# Antibody Fv variants against a Staphylococcaceae DNA-binding protein

The starting design was an antibody Fv, with heavy (HC) and light (LC) variable domains, set against a largely helical surface of a DNA-binding protein from Staphylococcaceae. All structures and binding outcomes described here were predicted by computer, and none was measured.

Target sequence, possibly one domain of the protein: MFYMIIQTVKKLIDSNIDATTIEKNTGVDASSIRRIRREERTVEKLSFEKGIALYNYQKQLEKENE

Starting design: VH: QVQLVQSGAEVKKPGSSVKVSCKASGYTFILTPLEWVRQAPGQGLEWMGIIRPFVGTTDYNQRFKGRVTITADESTSTAYMELSSLRSEDTAVYYCARIAGEAFTFLDLWGQGTLVTVSS VL: DIVMTQTPLSLSVTPGQPASISCRSSQSLLLSNGITLLHWYLQKPGQSPQLLIYEASNRFSGVPDRFSGSGSGTDFTLKISRVEAEDVGVYYCMQSLQLPDTFGQGTKLEIK

A model of the two together, with the target as the first chain:
Amino acid sequence: MFYMIIQTVKKLIDSNIDATTIEKNTGVDASSIRRIRREERTVEKLSFEKGIALYNYQKQLEKENE
Amino acid sequence: QVQLVQSGAEVKKPGSSVKVSCKASGYTFILTPLEWVRQAPGQGLEWMGIIRPFVGTTDYNQRFKGRVTITADESTSTAYMELSSLRSEDTAVYYCARIAGEAFTFLDLWGQGTLVTVSS
Amino acid sequence: DIVMTQTPLSLSVTPGQPASISCRSSQSLLLSNGITLLHWYLQKPGQSPQLLIYEASNRFSGVPDRFSGSGSGTDFTLKISRVEAEDVGVYYCMQSLQLPDTFGQGTKLEIK
Repeated sequence: MFYMIIQTVKKLIDSNIDATTIEKNTGVDASSIRRIRREERTVEKLSFEKGIALYNYQKQLEKENE
Repeated sequence: QVQLVQSGAEVKKPGSSVKVSCKASGYTFILTPLEWVRQAPGQGLEWMGIIRPFVGTTDYNQRFKGRVTITADESTSTAYMELSSLRSEDTAVYYCARIAGEAFTFLDLWGQGTLVTVSS
Repeated sequence: DIVMTQTPLSLSVTPGQPASISCRSSQSLLLSNGITLLHWYLQKPGQSPQLLIYEASNRFSGVPDRFSGSGSGTDFTLKISRVEAEDVGVYYCMQSLQLPDTFGQGTKLEIK
């Protein structure tokens, strides 16, 4: 279960969606996104609430773009 | 047809609360965020907050200092905005609007607006 | 908060003539992926706002091609090539880069 959530969040991190757009759509601070993208922090160190918000946003994007 | 239909006009006294509803139809409610924007008479547009039903989060304009609460009822496809401790300067038309686009970045659909009048 | 400044605040135009409305942001609205988060809305008398232009230059569905948007960074322009009577209302620019979303003061367009 956690592996699939982490992989989904990594897909969002690896996308070209700007960190400020991710913050607008999730409430997760853009600085956290930028630190993960710079490899200064890991997805696994996100709080559960932040991880789920990012996961759900990625799933939302997938449904919109089907 | 795709639409956002809001509750009717209200007249309120200072110090009371108002709760405006915004019912979505013609699209899947939980798949898009909703924003609330207000417009005082003869004035411009002011962002109040966002609810993200699919993501499960909300954010509010700090100008309202916690007087705003935005909720959603997914079973009825309805969002609500509650503004408490009303003041005369809260007299405005209140709009809900849907966020759209590939990464959800612009408002493509607006409700018809709800006039809230605050007077003693 | 990002401040959005529109000029002019009021515009009176003879039908068939062009109109131009400027919007300036207090910081760049250009994303690293090349998208610009600046949008234009029209509020006709007695109506709610409606989307005209999204992401600086894209016409929304059903918007006549006499409307065009341009600009980058901090300077943006909405142009109407030939104003018609149905174009009367208040035009707003909006940024969606940072919360809170913020709007320009509005430009009221009237027919002479």

Residues are numbered sequentially along each chain, rather than by an antibody convention.

Target Lys24 formed salt bridges with HC Glu35 and LC Asp101 and lay against LC Leu99. In CDR-H2, HC Arg52 and Thr57 hydrogen-bonded to the backbone at target Lys24 and Thr26, respectively, while HC Phe54 and Val55 covered the helical stretch from target Ala53 to Lys63. HC Leu31, Ala103 and Phe104 also met that helix, and CDR-L1 reached target Asn16 and Asp18.

## 1. LC Asp101→Leu

Here LC Asp101→Leu lowered predicted binding relative to the starting design. This CDR-L3 aspartate had paired with target Lys24. Leucine is similar in size but cannot balance a positive charge, which may explain the loss. The mutant could not be placed reliably on the target, so its own contacts were unknown.

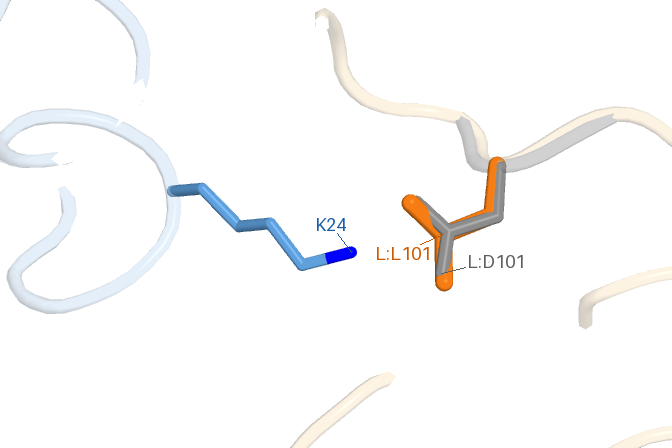
LC Asp101→Leu beside target Lys24, overlaid on the earlier design's pose, with the old side chain gray, the new one orange and the target blue. These views use one predicted model apiece and draw its polar contacts as dashes; the text follows the consensus of the predictions, so the two can differ.

## 2. LC Leu31→Arg

With LC Leu31→Arg, predicted binding went down. The CDR-L1 leucine had rested against target Asp18, in a loop. An arginine near an aspartate might seem attractive, but no dependable pose emerged to support a salt bridge. The long, charged side chain may have fitted the space poorly.

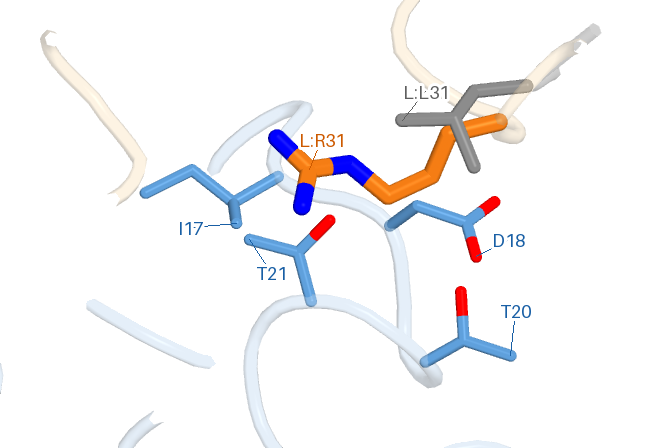
LC Leu31→Arg overlaid on the earlier pose, with target Ile17, Asp18, Thr20 and Thr21.

## 3. LC Asp101→Tyr

For LC Asp101→Tyr, the computed call was weaker binding than the starting design. Tyrosine can hydrogen-bond, but it is bulky and lacks the charge that had paired with target Lys24. The mutant's placement was uncertain, although this result and the leucine result together suggested a need for the small acidic side chain.

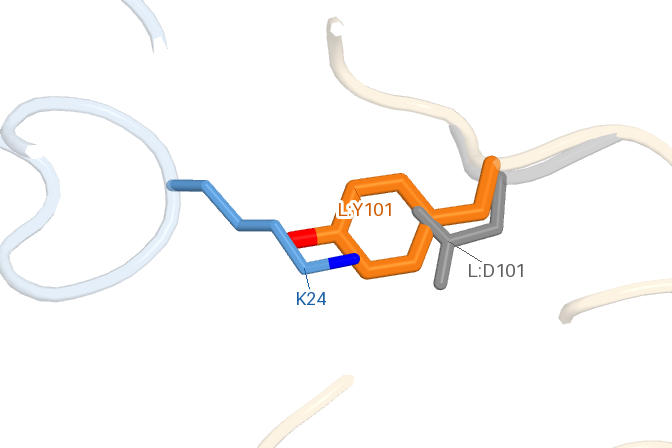
LC Asp101→Tyr overlaid on the earlier pose, with target Lys24.

## 4. HC Arg52→Lys

HC Arg52→Lys left predicted affinity diminished. The arginine had hydrogen-bonded to the backbone of target Lys24 and lain along target Asn25 and Thr26. Lysine preserved the charge but gave no trustworthy pose, suggesting that arginine's reach and flat, hydrogen-bonding guanidinium group mattered.

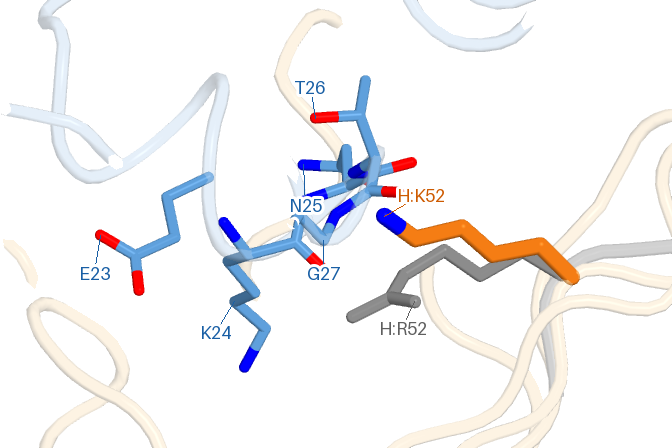
HC Arg52→Lys overlaid on the earlier pose, with target Glu23 through Gly27.

## 5. LC Leu99→Thr

The prediction flagged LC Leu99→Thr as a possible affinity loss. This CDR-L3 leucine had pressed against target Lys24, whose long hydrocarbon stem offers a nonpolar surface. The shorter, more polar threonine probably covered it less well, though the mutant's pose was too uncertain to show this.

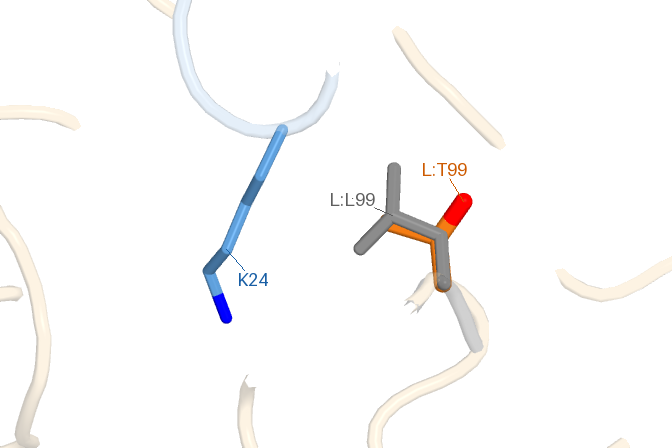
LC Leu99→Thr overlaid on the earlier pose, with target Lys24.

## 6. HC Arg52→Thr

The HC Arg52→Thr mutant was modelled as affinity-lowering. As with lysine, no reliable arrangement of the complex was found. Threonine was probably too short to reproduce arginine's bond to the backbone of target Lys24 or its contact with target Asn25 and Thr26.

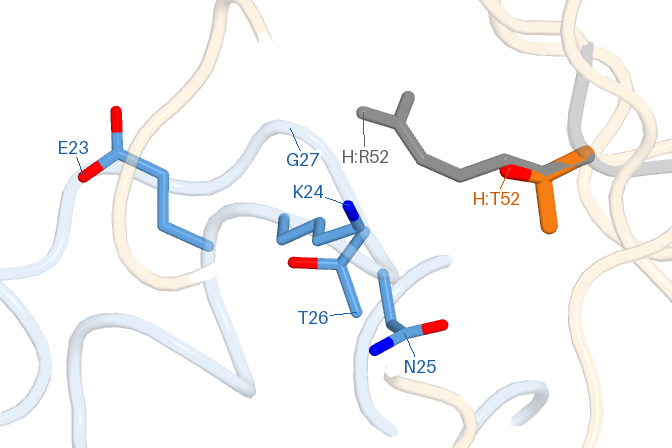
HC Arg52→Thr overlaid on the earlier pose, with target Glu23 through Gly27.

## 7. HC Gly101→His

Here HC Gly101→His kept predicted binding about steady. Neither residue at this CDR-H3 position made a lasting contact with the target, but the surrounding interface shifted. HC Ile50 and Thr105 came against target Lys24, and LC Leu97 against target Thr20. Meanwhile, HC Leu31 lost contact with target Lys63, and HC Ala103 lost its backbone hydrogen bonds to target Asn25 and Tyr57. Gains and losses may have cancelled, and the change was not kept.

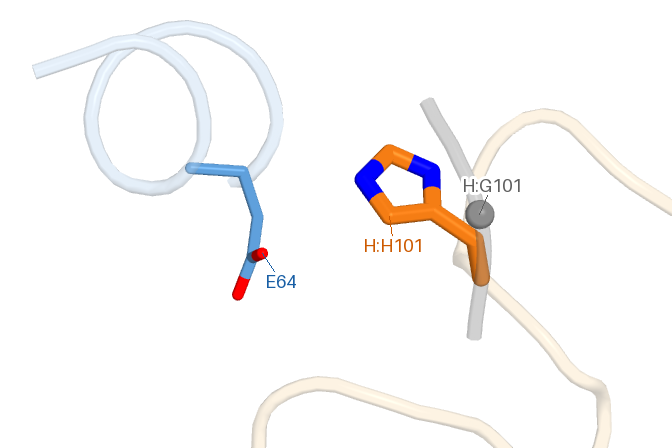
HC Gly101→His shown with target Glu64.

## 8. HC Ile99→Pro

With HC Ile99→Pro, expected binding fell. The isoleucine, at the base of CDR-H3, had only grazed target Lys24, yet the mutant could not be positioned with confidence. So slight a contact did not explain the result. Proline may have disturbed the shape or support of the loop.

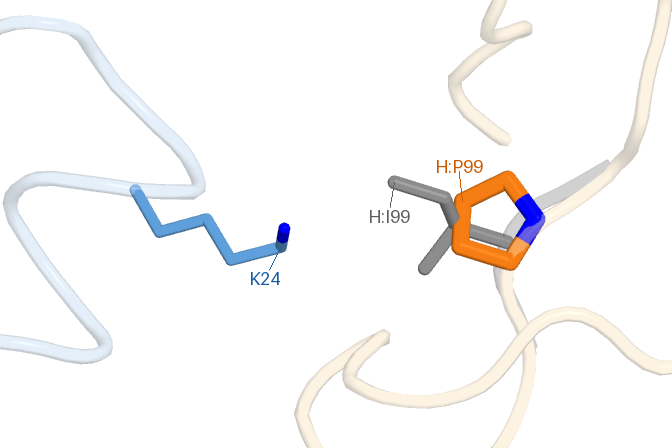
HC Ile99→Pro shown with target Lys24.

## 9. HC Ile99→Asn

The computed call on HC Ile99→Asn was weakened binding. The glancing contact with target Lys24 again offered little explanation, and the new pose was unreliable. Since asparagine lacks proline's backbone restriction, a plausible common cause was the loss of a branched hydrophobic side chain supporting CDR-H3. The starting design remained the best design so far.

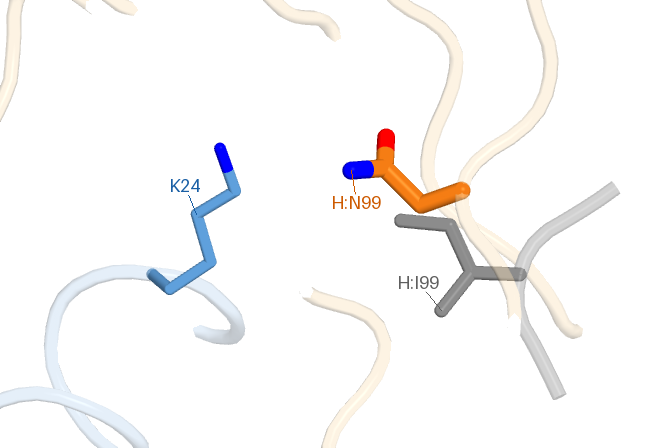
HC Ile99→Asn shown with target Lys24.

## 10. HC Thr32→Arg

HC Thr32→Arg improved predicted affinity over the starting design. The CDR-H1 threonine had only brushed target Gln60, whereas arginine reached target Glu64 and formed a salt bridge. A long, positive side chain appeared well suited to this acidic spot on the helix.

Elsewhere, HC Phe104 gained contact with target Tyr57 and LC Leu97 gained a backbone hydrogen bond to target Thr20, while HC Val55 lost its backbone bond to target Asn56. The change was carried forward, and this mutant became the best design so far.

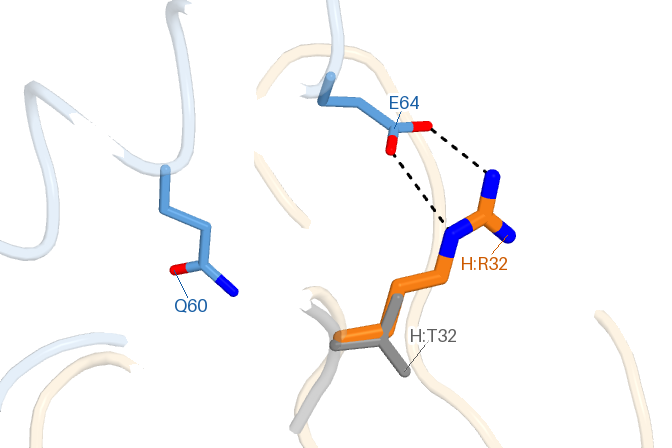
HC Thr32→Arg shown with target Gln60 and Glu64.

## 11. HC Arg52→Tyr

HC Arg52→Tyr was flagged for a large predicted affinity loss against the best design so far. No credible pose showed what replaced arginine's contacts with target Lys24, Asn25 and Thr26. A rigid aromatic ring may have been unable to follow this stretch, where the target helix gives way to a loop. Taken with lysine and threonine, the result pointed to arginine's particular shape and hydrogen bonding.

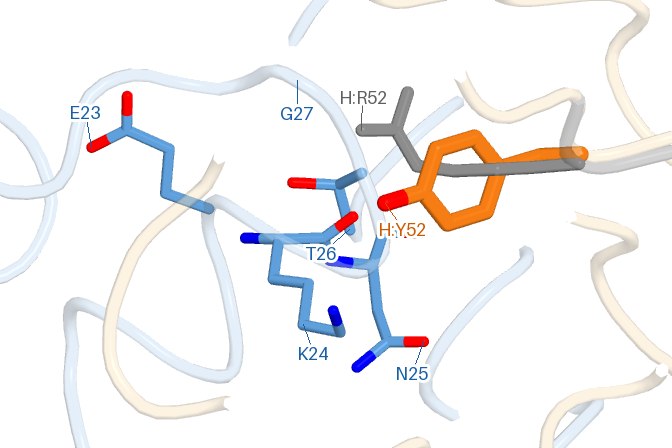
HC Arg52→Tyr overlaid on the earlier pose, with target Glu23 through Gly27.

## 12. LC Leu97→Ile

The LC Leu97→Ile mutant was modelled as roughly affinity-preserving. Both residues made a backbone hydrogen bond from CDR-L3 to target Thr20, an interaction likely to tolerate a swap between similar side chains. LC Ser32 gained a hydrogen bond to target Asp18 without any clear overall benefit, and leucine was retained.

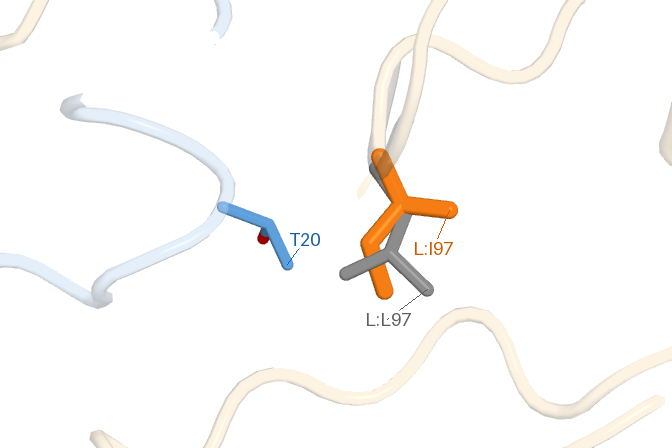
LC Leu97→Ile shown with target Thr20.

## 13. HC Glu102→Pro

Here HC Glu102→Pro raised predicted binding above the best design so far. The contacts did not explain why: both residues made a backbone hydrogen bond to target Asn65, and HC Phe104 lost its contact with target Tyr57. Proline may have held CDR-H3 in a useful shape, or removing a negative charge near target Glu64 may have eased repulsion. This mutant could not separate those possibilities. The change was carried forward alongside HC Arg32.

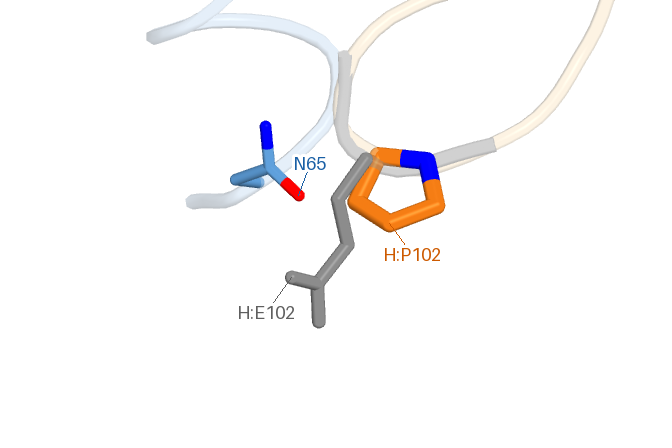
HC Glu102→Pro shown with target Asn65.

## 14. HC Phe104→Thr

With HC Phe104→Thr, predicted binding went up by a large margin. The CDR-H3 phenylalanine had lain against target Gln60, Leu61 and Glu64. Threonine gave up that packing but kept the backbone hydrogen bond to target Asn25, and HC Pro102 now settled against target Leu61 and Glu64, releasing its bond to target Asn65. HC Val55 exchanged packing against target Asn56 for a backbone hydrogen bond to it, and HC Ala103 lost its backbone bond to target Asn25.

The smaller side chain may have let the loop seat better against the helix, so an aromatic ring in broad contact was not necessarily the best occupant. The change was kept in the best design so far, though it was tested only with HC Arg32 and Pro102 present.

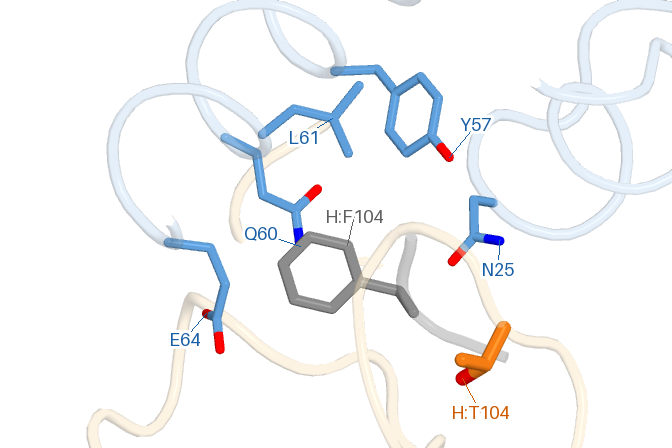
HC Phe104→Thr shown with target Asn25, Tyr57, Gln60, Leu61 and Glu64.

## 15. HC Pro33→Leu

For HC Pro33→Leu, the computed call was weaker binding than the best design so far. The CDR-H1 proline had only skimmed target Asn25 and Gln60. Leucine made fuller contact with target Asn25, but HC Val55 lost its packing against target Thr26. The added bulk or the loss of proline's rigidity may have unsettled the neighboring loops, and proline stayed.

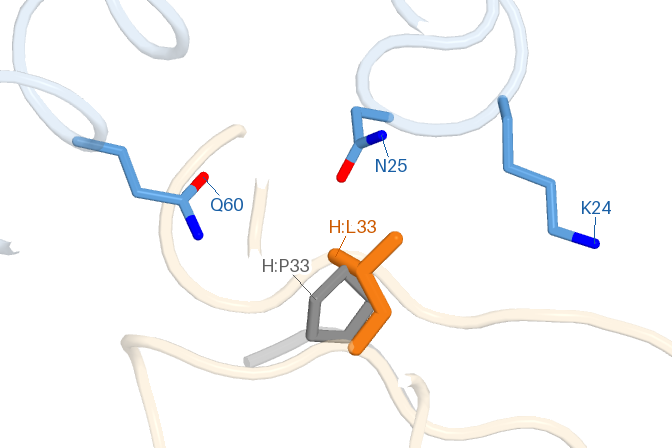
HC Pro33→Leu shown with target Lys24, Asn25 and Gln60.

## 16. LC Leu31→Tyr

LC Leu31→Tyr left predicted affinity below that of the best design so far. Leucine had by now been touching both target Asp18 and Thr20. Tyrosine kept the former contact, lost the latter and hydrogen-bonded to target Arg34. The new bond apparently did not compensate, and the earlier arginine result also suggested that a more compact, nonpolar residue fitted better. Leucine was kept.

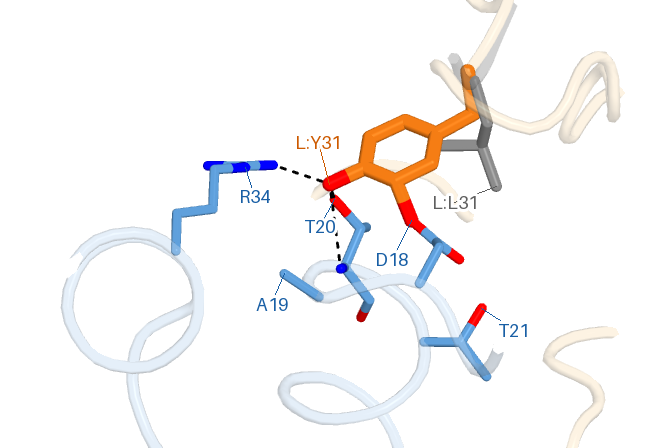
LC Leu31→Tyr shown with target Asp18 through Thr21 and Arg34.

## 17. HC Glu35→Trp

The prediction flagged HC Glu35→Trp as a possible affinity loss. The CDR-H1 glutamate had formed a salt bridge with target Lys24, whereas tryptophan made no persistent contact with the target. LC Ser96 picked up a backbone hydrogen bond to that lysine, but this was probably a poor substitute for a charged partner. The change was dropped.

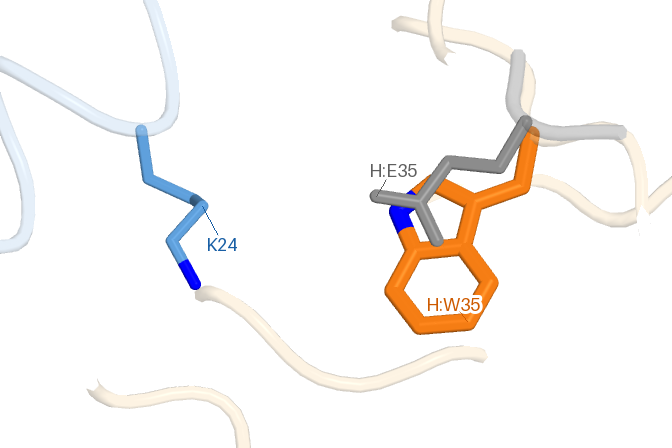
HC Glu35→Trp shown with target Lys24.

## The resulting design and what the target wants

The best design overall carried HC Thr32→Arg + HC Glu102→Pro + HC Phe104→Thr. It was predicted to bind far better than the starting design, and its interface was modelled with confidence.

Final design: VH: QVQLVQSGAEVKKPGSSVKVSCKASGYTFILRPLEWVRQAPGQGLEWMGIIRPFVGTTDYNQRFKGRVTITADESTSTAYMELSSLRSEDTAVYYCARIAGPATTFLDLWGQGTLVTVSS VL: DIVMTQTPLSLSVTPGQPASISCRSSQSLLLSNGITLLHWYLQKPGQSPQLLIYEASNRFSGVPDRFSGSGSGTDFTLKISRVEAEDVGVYYCMQSLQLPDTFGQGTKLEIK

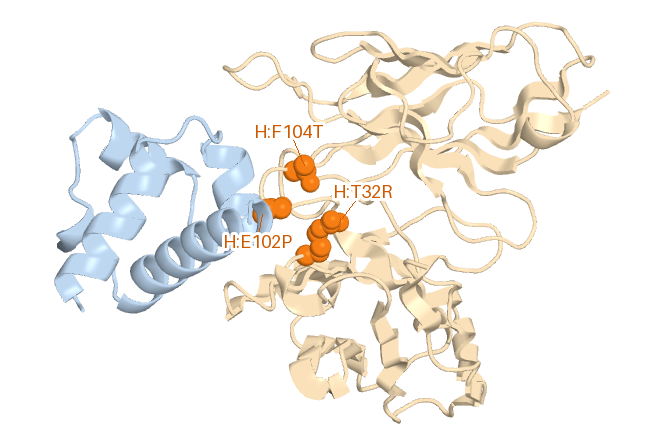
The whole final complex, with the target pale blue, the binder pale orange and the side chains that differ from the start as orange spheres.

The predictions favored a binder that surrounded target Lys24, with acidic side chains at HC 35 and LC 101 for its charge and leucine at LC 99 for packing. They favored arginine at HC 52 along target Lys24 to Thr26, and leucine at LC 31 against target Asp18 and Thr20. On the other helix, they favored arginine at HC 32 to pair with target Glu64, together with proline at HC 102 and the small threonine at HC 104. HC Phe54 and Val55 also packed against that helix, although no alternatives were tried.

The predictions argued against replacing the acidic partners of target Lys24 with neutral residues, exchanging HC Arg52 even for lysine, shortening LC Leu99, or putting arginine or tyrosine at LC 31. They also favored leaving HC Ile99 and Pro33 in place, as both may have supported the binding loops despite making little direct contact with the target.